# Sequence changes in a nanobody against a YlxR domain-containing protein

The target is a YlxR domain-containing protein from Chloroflexota, and the binder is a nanobody. Residues are numbered sequentially along each chain.

Target sequence: MAATQPARRKHTPQRTCIVCRGQFDKRRLTRIVRTPDAGVLVDPTGKRNGRGAYLCDQPACWAKVIRHAGILNQALNAAVTEAELAAIAADPRRPTGSEVE

Starting binder sequence: EVQLVESGGGLVQAGGSLRLSCAASGSTSERFLSRWYRQAPGKQRELVASIFRSGSTTYVDSVKGRFTISRDNAENTLYLQMNSLKPEDTAVYYCWDLFLDEAVRAYWGQGTQVTVSS

Here is the predicted structure of the unmutated complex.
Amino acid sequence: MAATQPARRKHTPQRTCIVCRGQFDKRRLTRIVRTPDAGVLVDPTGKRNGRGAYLCDQPACWAKVIRHAGILNQALNAAVTEAELAAIAADPRRPTGSEVE
Amino acid sequence: EVQLVESGGGLVQAGGSLRLSCAASGSTSERFLSRWYRQAPGKQRELVASIFRSGSTTYVDSVKGRFTISRDNAENTLYLQMNSLKPEDTAVYYCWDLFLDEAVRAYWGQGTQVTVSS
Repeated sequence: MAATQPARRKHTPQRTCIVCRGQFDKRRLTRIVRTPDAGVLVDPTGKRNGRGAYLCDQPACWAKVIRHAGILNQALNAAVTEAELAAIAADPRRPTGSEVE
Repeated sequence: EVQLVESGGGLVQAGGSLRLSCAASGSTSERFLSRWYRQAPGKQRELVASIFRSGSTTYVDSVKGRFTISRDNAENTLYLQMNSLKPEDTAVYYCWDLFLDEAVRAYWGQGTQVTVSS
């Protein structure tokens, strides 16, 4: 699937954030997946079966997705529920600056 | 700016009841998700109960059937009704609210002590 490169030391695949359209090292992004049987959820390992979309580590991108569920609905061809969106919003990997003490 | 203030904690006998309140002041943004957490001495803070914008609720297993989370939108207040209290419920209880403002910010209260004596 990914293009093969000859024997390089370290290869860090790139992915595109569904909000800002920036390309980032995959490890800087969080995968959101529409699973076949468990709905839409955060996939921290990237191993879940299903259609995926990526969010970068910018707080504004996460806020936009939470406020505008249409972004995930379109990217995942899904009808994201309120509970699913809330779980995304409360996910510990959501960038800092989303909580006020 | 939003401020959350918990109240209703105190000392109670095992088997007793308490109702915690968390009053929000400041911002008028709609709540998306509200939670109660607790932290017992020497332990990590743990999630106790959640209530979603829709009114759906979830609970940690150890409190199911004994605790009820609720919200009064007119009073801008989150509640935790705690019945059949056990010494194991002794902790500082914190409210946590996630608001649908532009940044979708979450806020913590400062906590209220609940002590359950045997």

Both the structures and the binding outcomes are computed: each verdict rests on how the interface looks in a predicted complex, not on a laboratory measurement. Each step mutates the working design, meaning the best-ranked binder so far, and is compared with it.

## The site

The binding site lies mostly on target helices. One stretch supplies Pro59, Ala60, Trp62, Ala63, Ile66 and Arg67, and another supplies Glu82, Ala83, Leu85, Ala86, Ala89 and Ala90. Loop residues around Arg94 and Gly97 complete it. The surface is largely small and greasy, with a few charged residues.

In the starting binder, Phe32 (CDR1) rests on target Ile66, Leu85, Ala86 and Ala89, while Phe52 (CDR2) covers Ala83 and Ala86. Ser54 hydrogen-bonds to Glu82 through both its backbone and its side chain. In CDR3, Leu98 meets Ala89, and the backbones of Leu100 and Asp101 hydrogen-bond to Arg67.

## V104I

Binder Val104, in CDR3, sits against target Ala63, Ile66, Arg67 and Arg94, and its backbone hydrogen-bonds to Arg94. Introduced into this binder, V104I is predicted to be a neutral change for binding, so the working design stays as it was. Ile104 keeps the hydrogen bond and most of the packing but loses its packing on Arg94. The likely reason is that the two side chains are so alike, both greasy and branched.

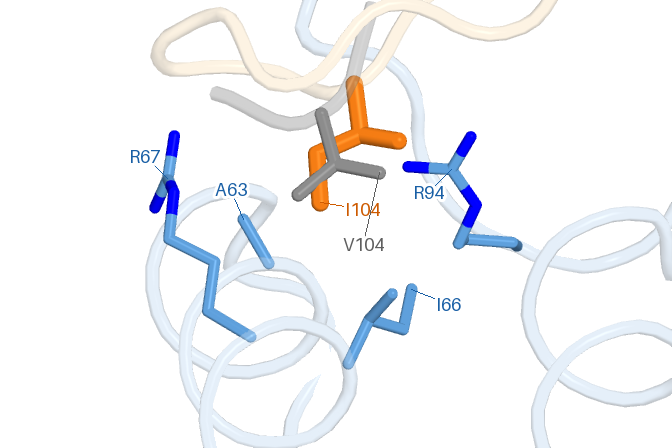
V104I beside target Ala63, Ile66, Arg67 and Arg94, with the old side chain in gray, the new one in orange and target residues in blue. Dashes in these pictures mark polar contacts in a single prediction; the description keeps to bonds found in a majority of the models.

## E102D with A106M

Both mutations are in CDR3. Glu102 only grazes target Ala63 and Arg67. Ala106 forms backbone-to-backbone hydrogen bonds with Ser98 and Val100 and touches Glu99. Within the binding region, the pair is predicted to favor binding to the target, and both mutations are carried forward. The binder settles into a shifted pose in which Met106 lies against Arg94 and Leu100 gains contact with Ile66 and Arg67. Methionine's longer, greasy side chain may help, but the two mutations arrive together and neither can be credited alone.

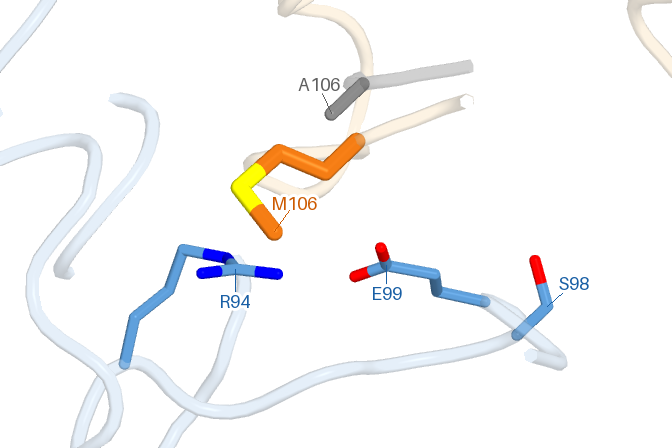
A106M near target Arg94, Ser98 and Glu99.

## R35K

Arg35, labeled CDR1, has only a glancing contact with target Ala90. With R35K in place, the target is predicted to be engaged far worse than by the running best, and the mutation is dropped. The modelled complex is too uncertain for new contacts to be read. Lysine keeps the positive charge, so loss of charge is not the explanation, and so slight a contact does not account for so large a drop.

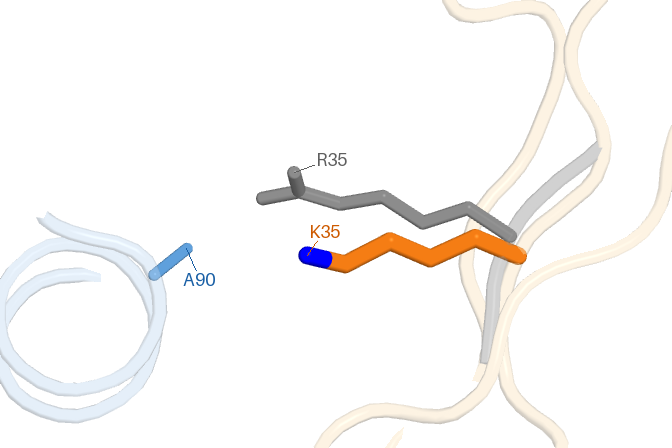
R35K near target Ala90, with the variant laid onto the earlier design's pose.

## V104I, on the Asp102 and Met106 background

In the shifted pose, Val104 rests on target Trp62, Ala63 and Arg94, with a backbone hydrogen bond to Arg94. For variant V104I, the predicted affinity shows a gain, and Ile104 joins the working design. It now touches Trp62, Ala63 and Ala89, while the hydrogen bond to Arg94 is gone. The larger greasy side chain probably suits these neighbors, and its different result on the starting background suggests that the benefit depends on the pose.

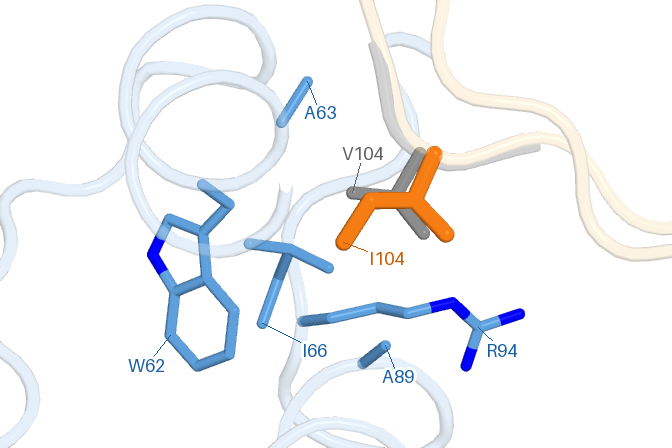
V104I among target Trp62, Ala63, Ile66, Ala89 and Arg94.

## L98D with D101E

Leu98 lies on target Ala89, and the backbone of Asp101 hydrogen-bonds to Arg67. What L98D and D101E together do to binding, by prediction, is weaken it greatly, so neither is kept. No dependable placement emerges from which to read contacts. A charged side chain facing alanine is a plausible cause, since D101E preserves charge and adds only length, but this step cannot separate the two.

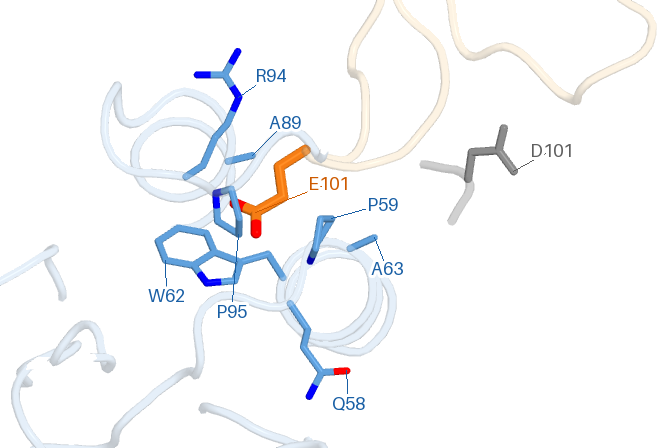
D101E near target Pro59, Ala63 and Arg94, with the variant laid onto the earlier design's pose.

## F52A with L100I

Phe52 covers target Glu82 and Ala83, and Leu100 sits on Ile66 and Arg67. Versus the running best, the double mutant is predicted to bind worse, and the working design is unchanged. Ala52 keeps Glu82 but loses Ala83, whereas Ile100 holds both of its contacts and adds Ala63. The lost aromatic bulk at position 52 may be the cost, though the mutations are not tested separately here.

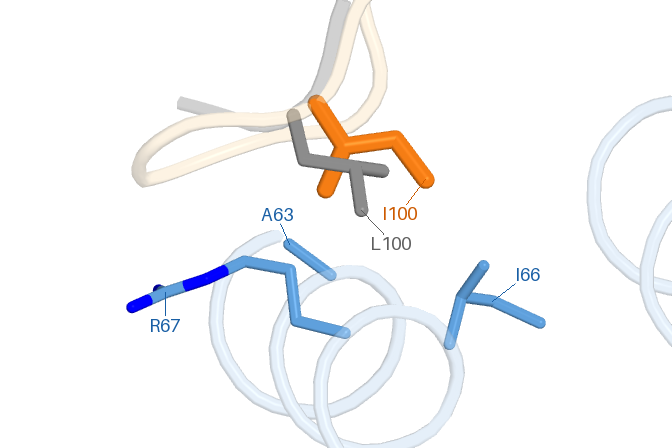
L100I against target Ala63, Ile66 and Arg67.

## D101G

Asp101 meets the target through its backbone, which hydrogen-bonds to Arg67. Introduced into this binder, D101G is predicted to be an improvement for binding, and Gly101 is carried forward. The same backbone hydrogen bond remains. That suggests the aspartate side chain is dispensable, but the listed contacts do not show where the gain comes from.

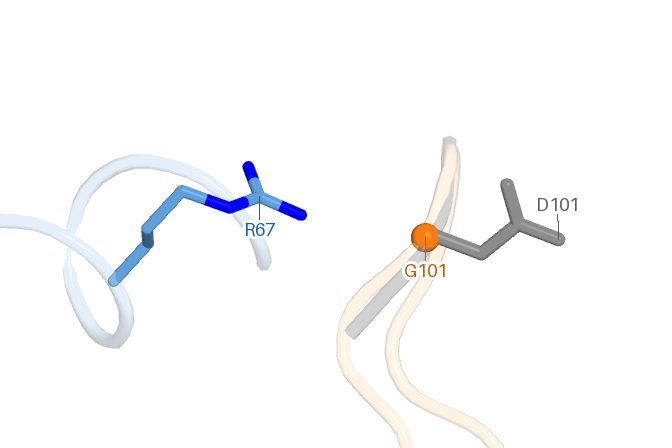
D101G beside target Arg67.

## A103L

Ala103 lightly touches target Pro59 and Ala63. Within the binding region, A103L is predicted to disfavor binding to the target, and alanine stays. Leu103 does gain packing on Pro59 and Ala60. Elsewhere, however, binder Glu30 loses its salt bridge with Arg67, Arg53 loses its hydrogen bond to the Arg67 backbone, and Asp102 loses its backbone pairing with Ala60. The added bulk probably costs more in polar contacts than it earns in greasy ones.

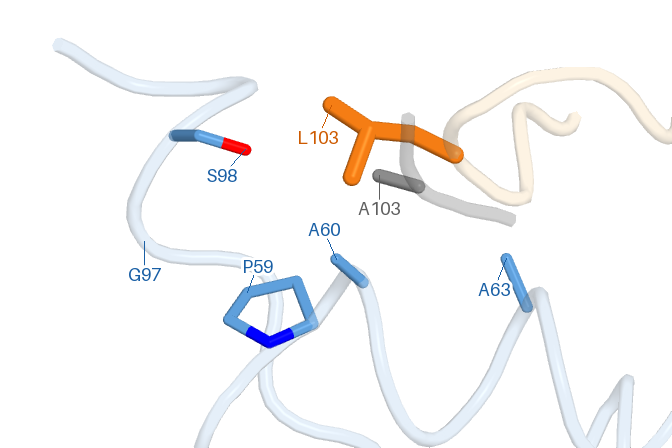
A103L near target Pro59, Ala60 and Ala63.

## F52V

Phe52 again lies over target Glu82 and Ala83. With F52V in place, the target is predicted to be engaged far worse than by the running best, and phenylalanine is retained. Val52 reaches only Glu82. The Arg53 hydrogen bond to the Arg67 backbone and the Asp102 pairing with Ala60 also disappear, as does Met106's contact with Ala90. Valine is smaller and not aromatic, so it probably covers this patch too poorly.

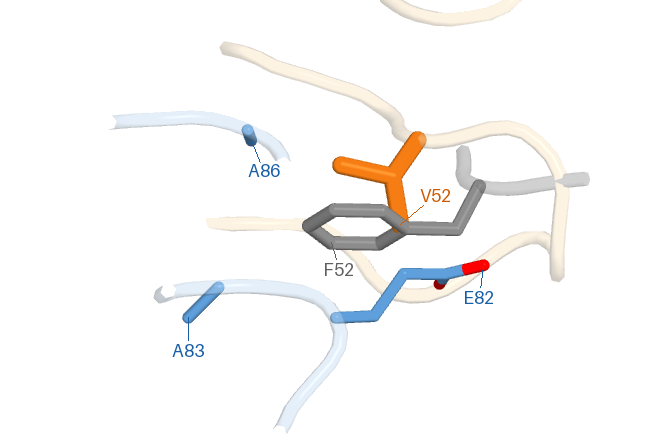
F52V beside target Glu82, Ala83 and Ala86.

## I104K

Ile104 is nestled against target Trp62, Ala63 and Ala89. For variant I104K, the predicted affinity shows a large loss, and isoleucine stays. The pose moves, and Lys104 finds no lasting partner. Hydrogen bonds from Ser54's backbone to Glu82, from Gly101 to Arg67 and from Asp102 to Ala60 are lost, and Arg53 comes close to the like-charged Arg67. A positive charge is probably a poor match for the greasy surroundings that isoleucine fills.

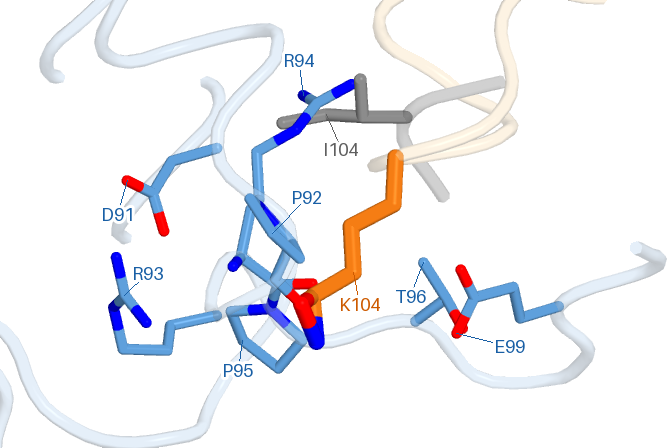
I104K near target Arg93, Arg94 and Pro95, with the old binder laid onto the new pose.

## S54A

Ser54, in CDR2, hydrogen-bonds to target Glu82 through both backbone and side chain. What S54A does to binding, by prediction, is weaken it, and serine is kept. Ala54 merely brushes Glu82, with both hydrogen bonds gone. Alanine has no hydroxyl to offer the acidic residue, which likely explains much of the loss.

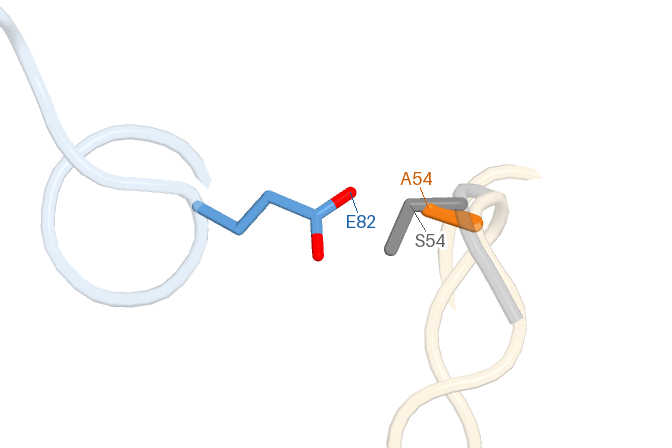
S54A facing target Glu82.

## S54N

The same Ser54, with its two hydrogen bonds to target Glu82, is now replaced by a larger polar residue. Versus the running best, S54N is predicted to bind worse, and serine remains. Asn54 touches Glu82 without either hydrogen bond. Arg53 gains a salt bridge with Glu82 and a hydrogen bond to the Ile66 backbone, yet these do not make up the difference. Polarity alone seems insufficient here, and asparagine's extra size may be what disturbs the bonding.

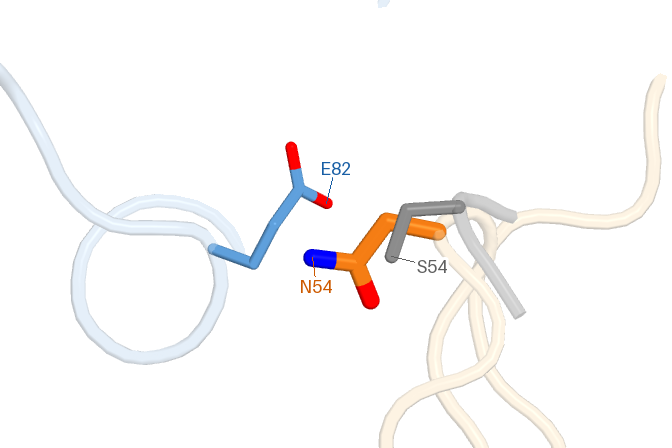
S54N facing target Glu82.

## F32N with L33F

Phe32 rests on target Ile66, Leu85 and Ala86, while neighboring Leu33 just reaches Ala86. Introduced into this binder, the pair is predicted to be a large setback for binding, and neither mutation is kept. The model gives no trustworthy arrangement of the interface. Putting polar asparagine where an aromatic ring met greasy residues is a likely contributor, but L33F changes at the same time and may share the blame.

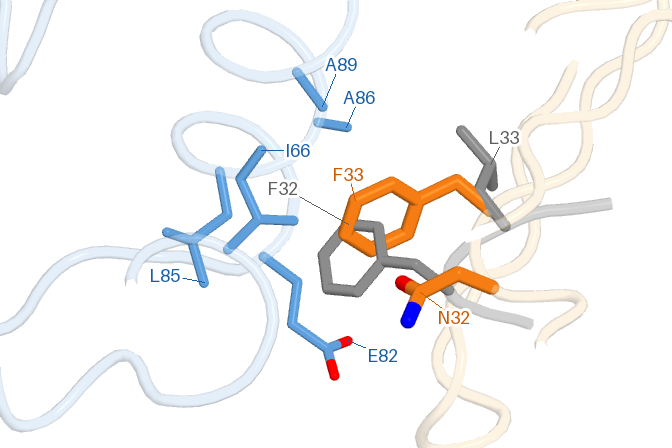
F32N and L33F near target Ile66, Leu85, Ala86 and Ala89.

## L98Y

Leu98 packs against target Ala89. Within the binding region, L98Y is predicted to disfavor binding strongly, and leucine stays. The predicted complex is too unsure to show what Tyr98 would touch. Tyrosine is bulkier than leucine and carries a hydroxyl, so it may not fit the space beside Ala89.

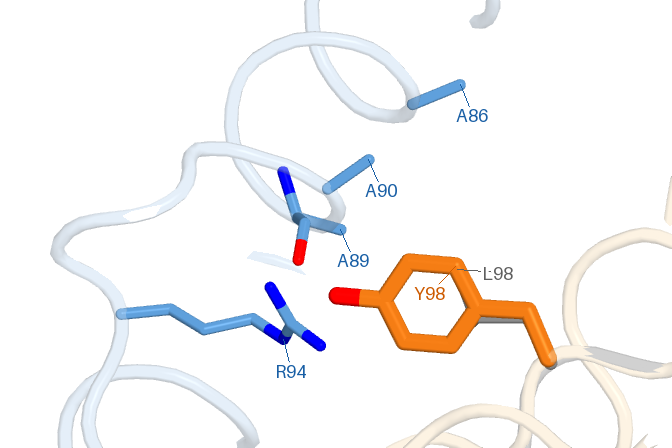
L98Y near target Ala86, Ala89 and Ala90, with the variant laid onto the earlier design's pose.

## L100T

Leu100 spans target Ile66 and Arg67. With L100T in place, the target is predicted to be engaged far worse than by the running best, and the mutation is dropped. The pose shifts, and Thr100 keeps Ile66 but not Arg67. The backbone hydrogen bonds from Gly101 to Arg67 and between Asp102 and Ala60 vanish too. Threonine is shorter and more polar, so it probably anchors the loop less well.

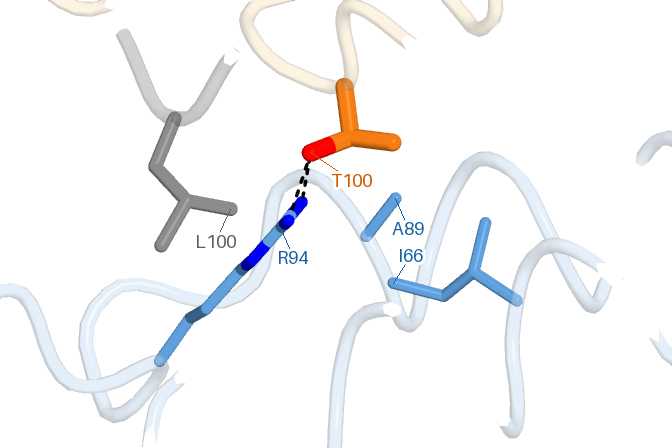
L100T near target Ile66, Ala89 and Arg94, with the old binder laid onto the new pose.

## L98N

Leu98 again starts from its contact with target Ala89. For variant L98N, the predicted affinity shows a large loss, and leucine is retained. Once more, no reliable set of contacts can be read. Asparagine is polar where leucine is greasy, a probable mismatch with alanine.

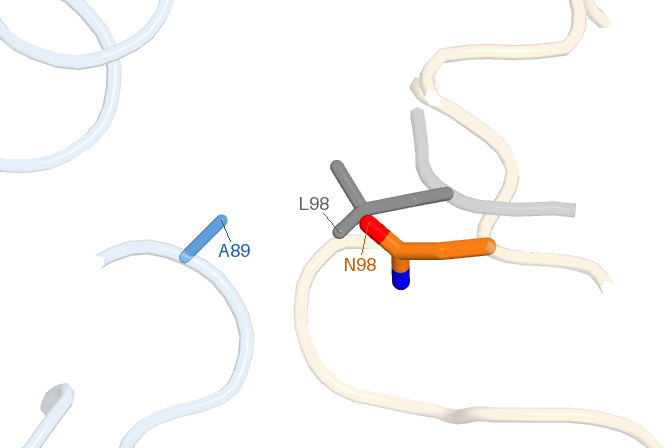
L98N beside target Ala89.

## The resulting design

The best design overall is the working design that emerged from D101G. It carries D101G, E102D, V104I and A106M, and is predicted to bind far better than the starting binder.

Final binder sequence: EVQLVESGGGLVQAGGSLRLSCAASGSTSERFLSRWYRQAPGKQRELVASIFRSGSTTYVDSVKGRFTISRDNAENTLYLQMNSLKPEDTAVYYCWDLFLGDAIRMYWGQGTQVTVSS

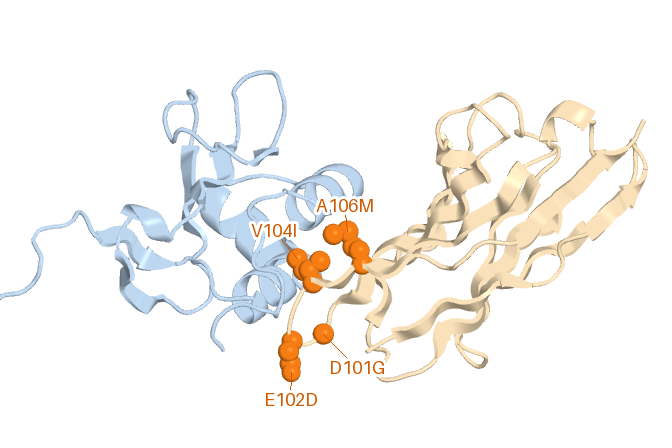
The whole final complex, with the target in pale blue, the binder in pale orange and the side chains that differ from the start as orange spheres.

## What this target wants from a binder

The predictions favor greasy side chains of the right shape over the helices. Leucine at 98 suits Ala89: tyrosine and asparagine each fare far worse, as does aspartate when paired with D101E. Leucine at 100 outperforms threonine, while isoleucine there is tested only alongside F52A. Isoleucine at 104 fits beside Trp62, Ala63 and Ala89 in the later pose, where lysine does badly. Phenylalanine at 52 is preferred to valine, and probably to alanine. Phenylalanine at 32 also appears valuable, though its only test includes L33F.

Polar contacts matter at the edges. Serine at 54 serves Glu82 better than alanine or asparagine. Glu30 and Arg53 both engage Arg67, but neither is mutated, so their importance is only inferred. Glycine at 101 is favored over aspartate, and a small residue at 103 over leucine. Asp102 and Met106 are supported only as a pair, and arginine at 35 is preferred for reasons the contacts leave open.

What the predictions advise against is polar or charged side chains facing the alanine-rich surface, and added bulk that costs the hydrogen bonds around Ala60, Arg67 and Glu82.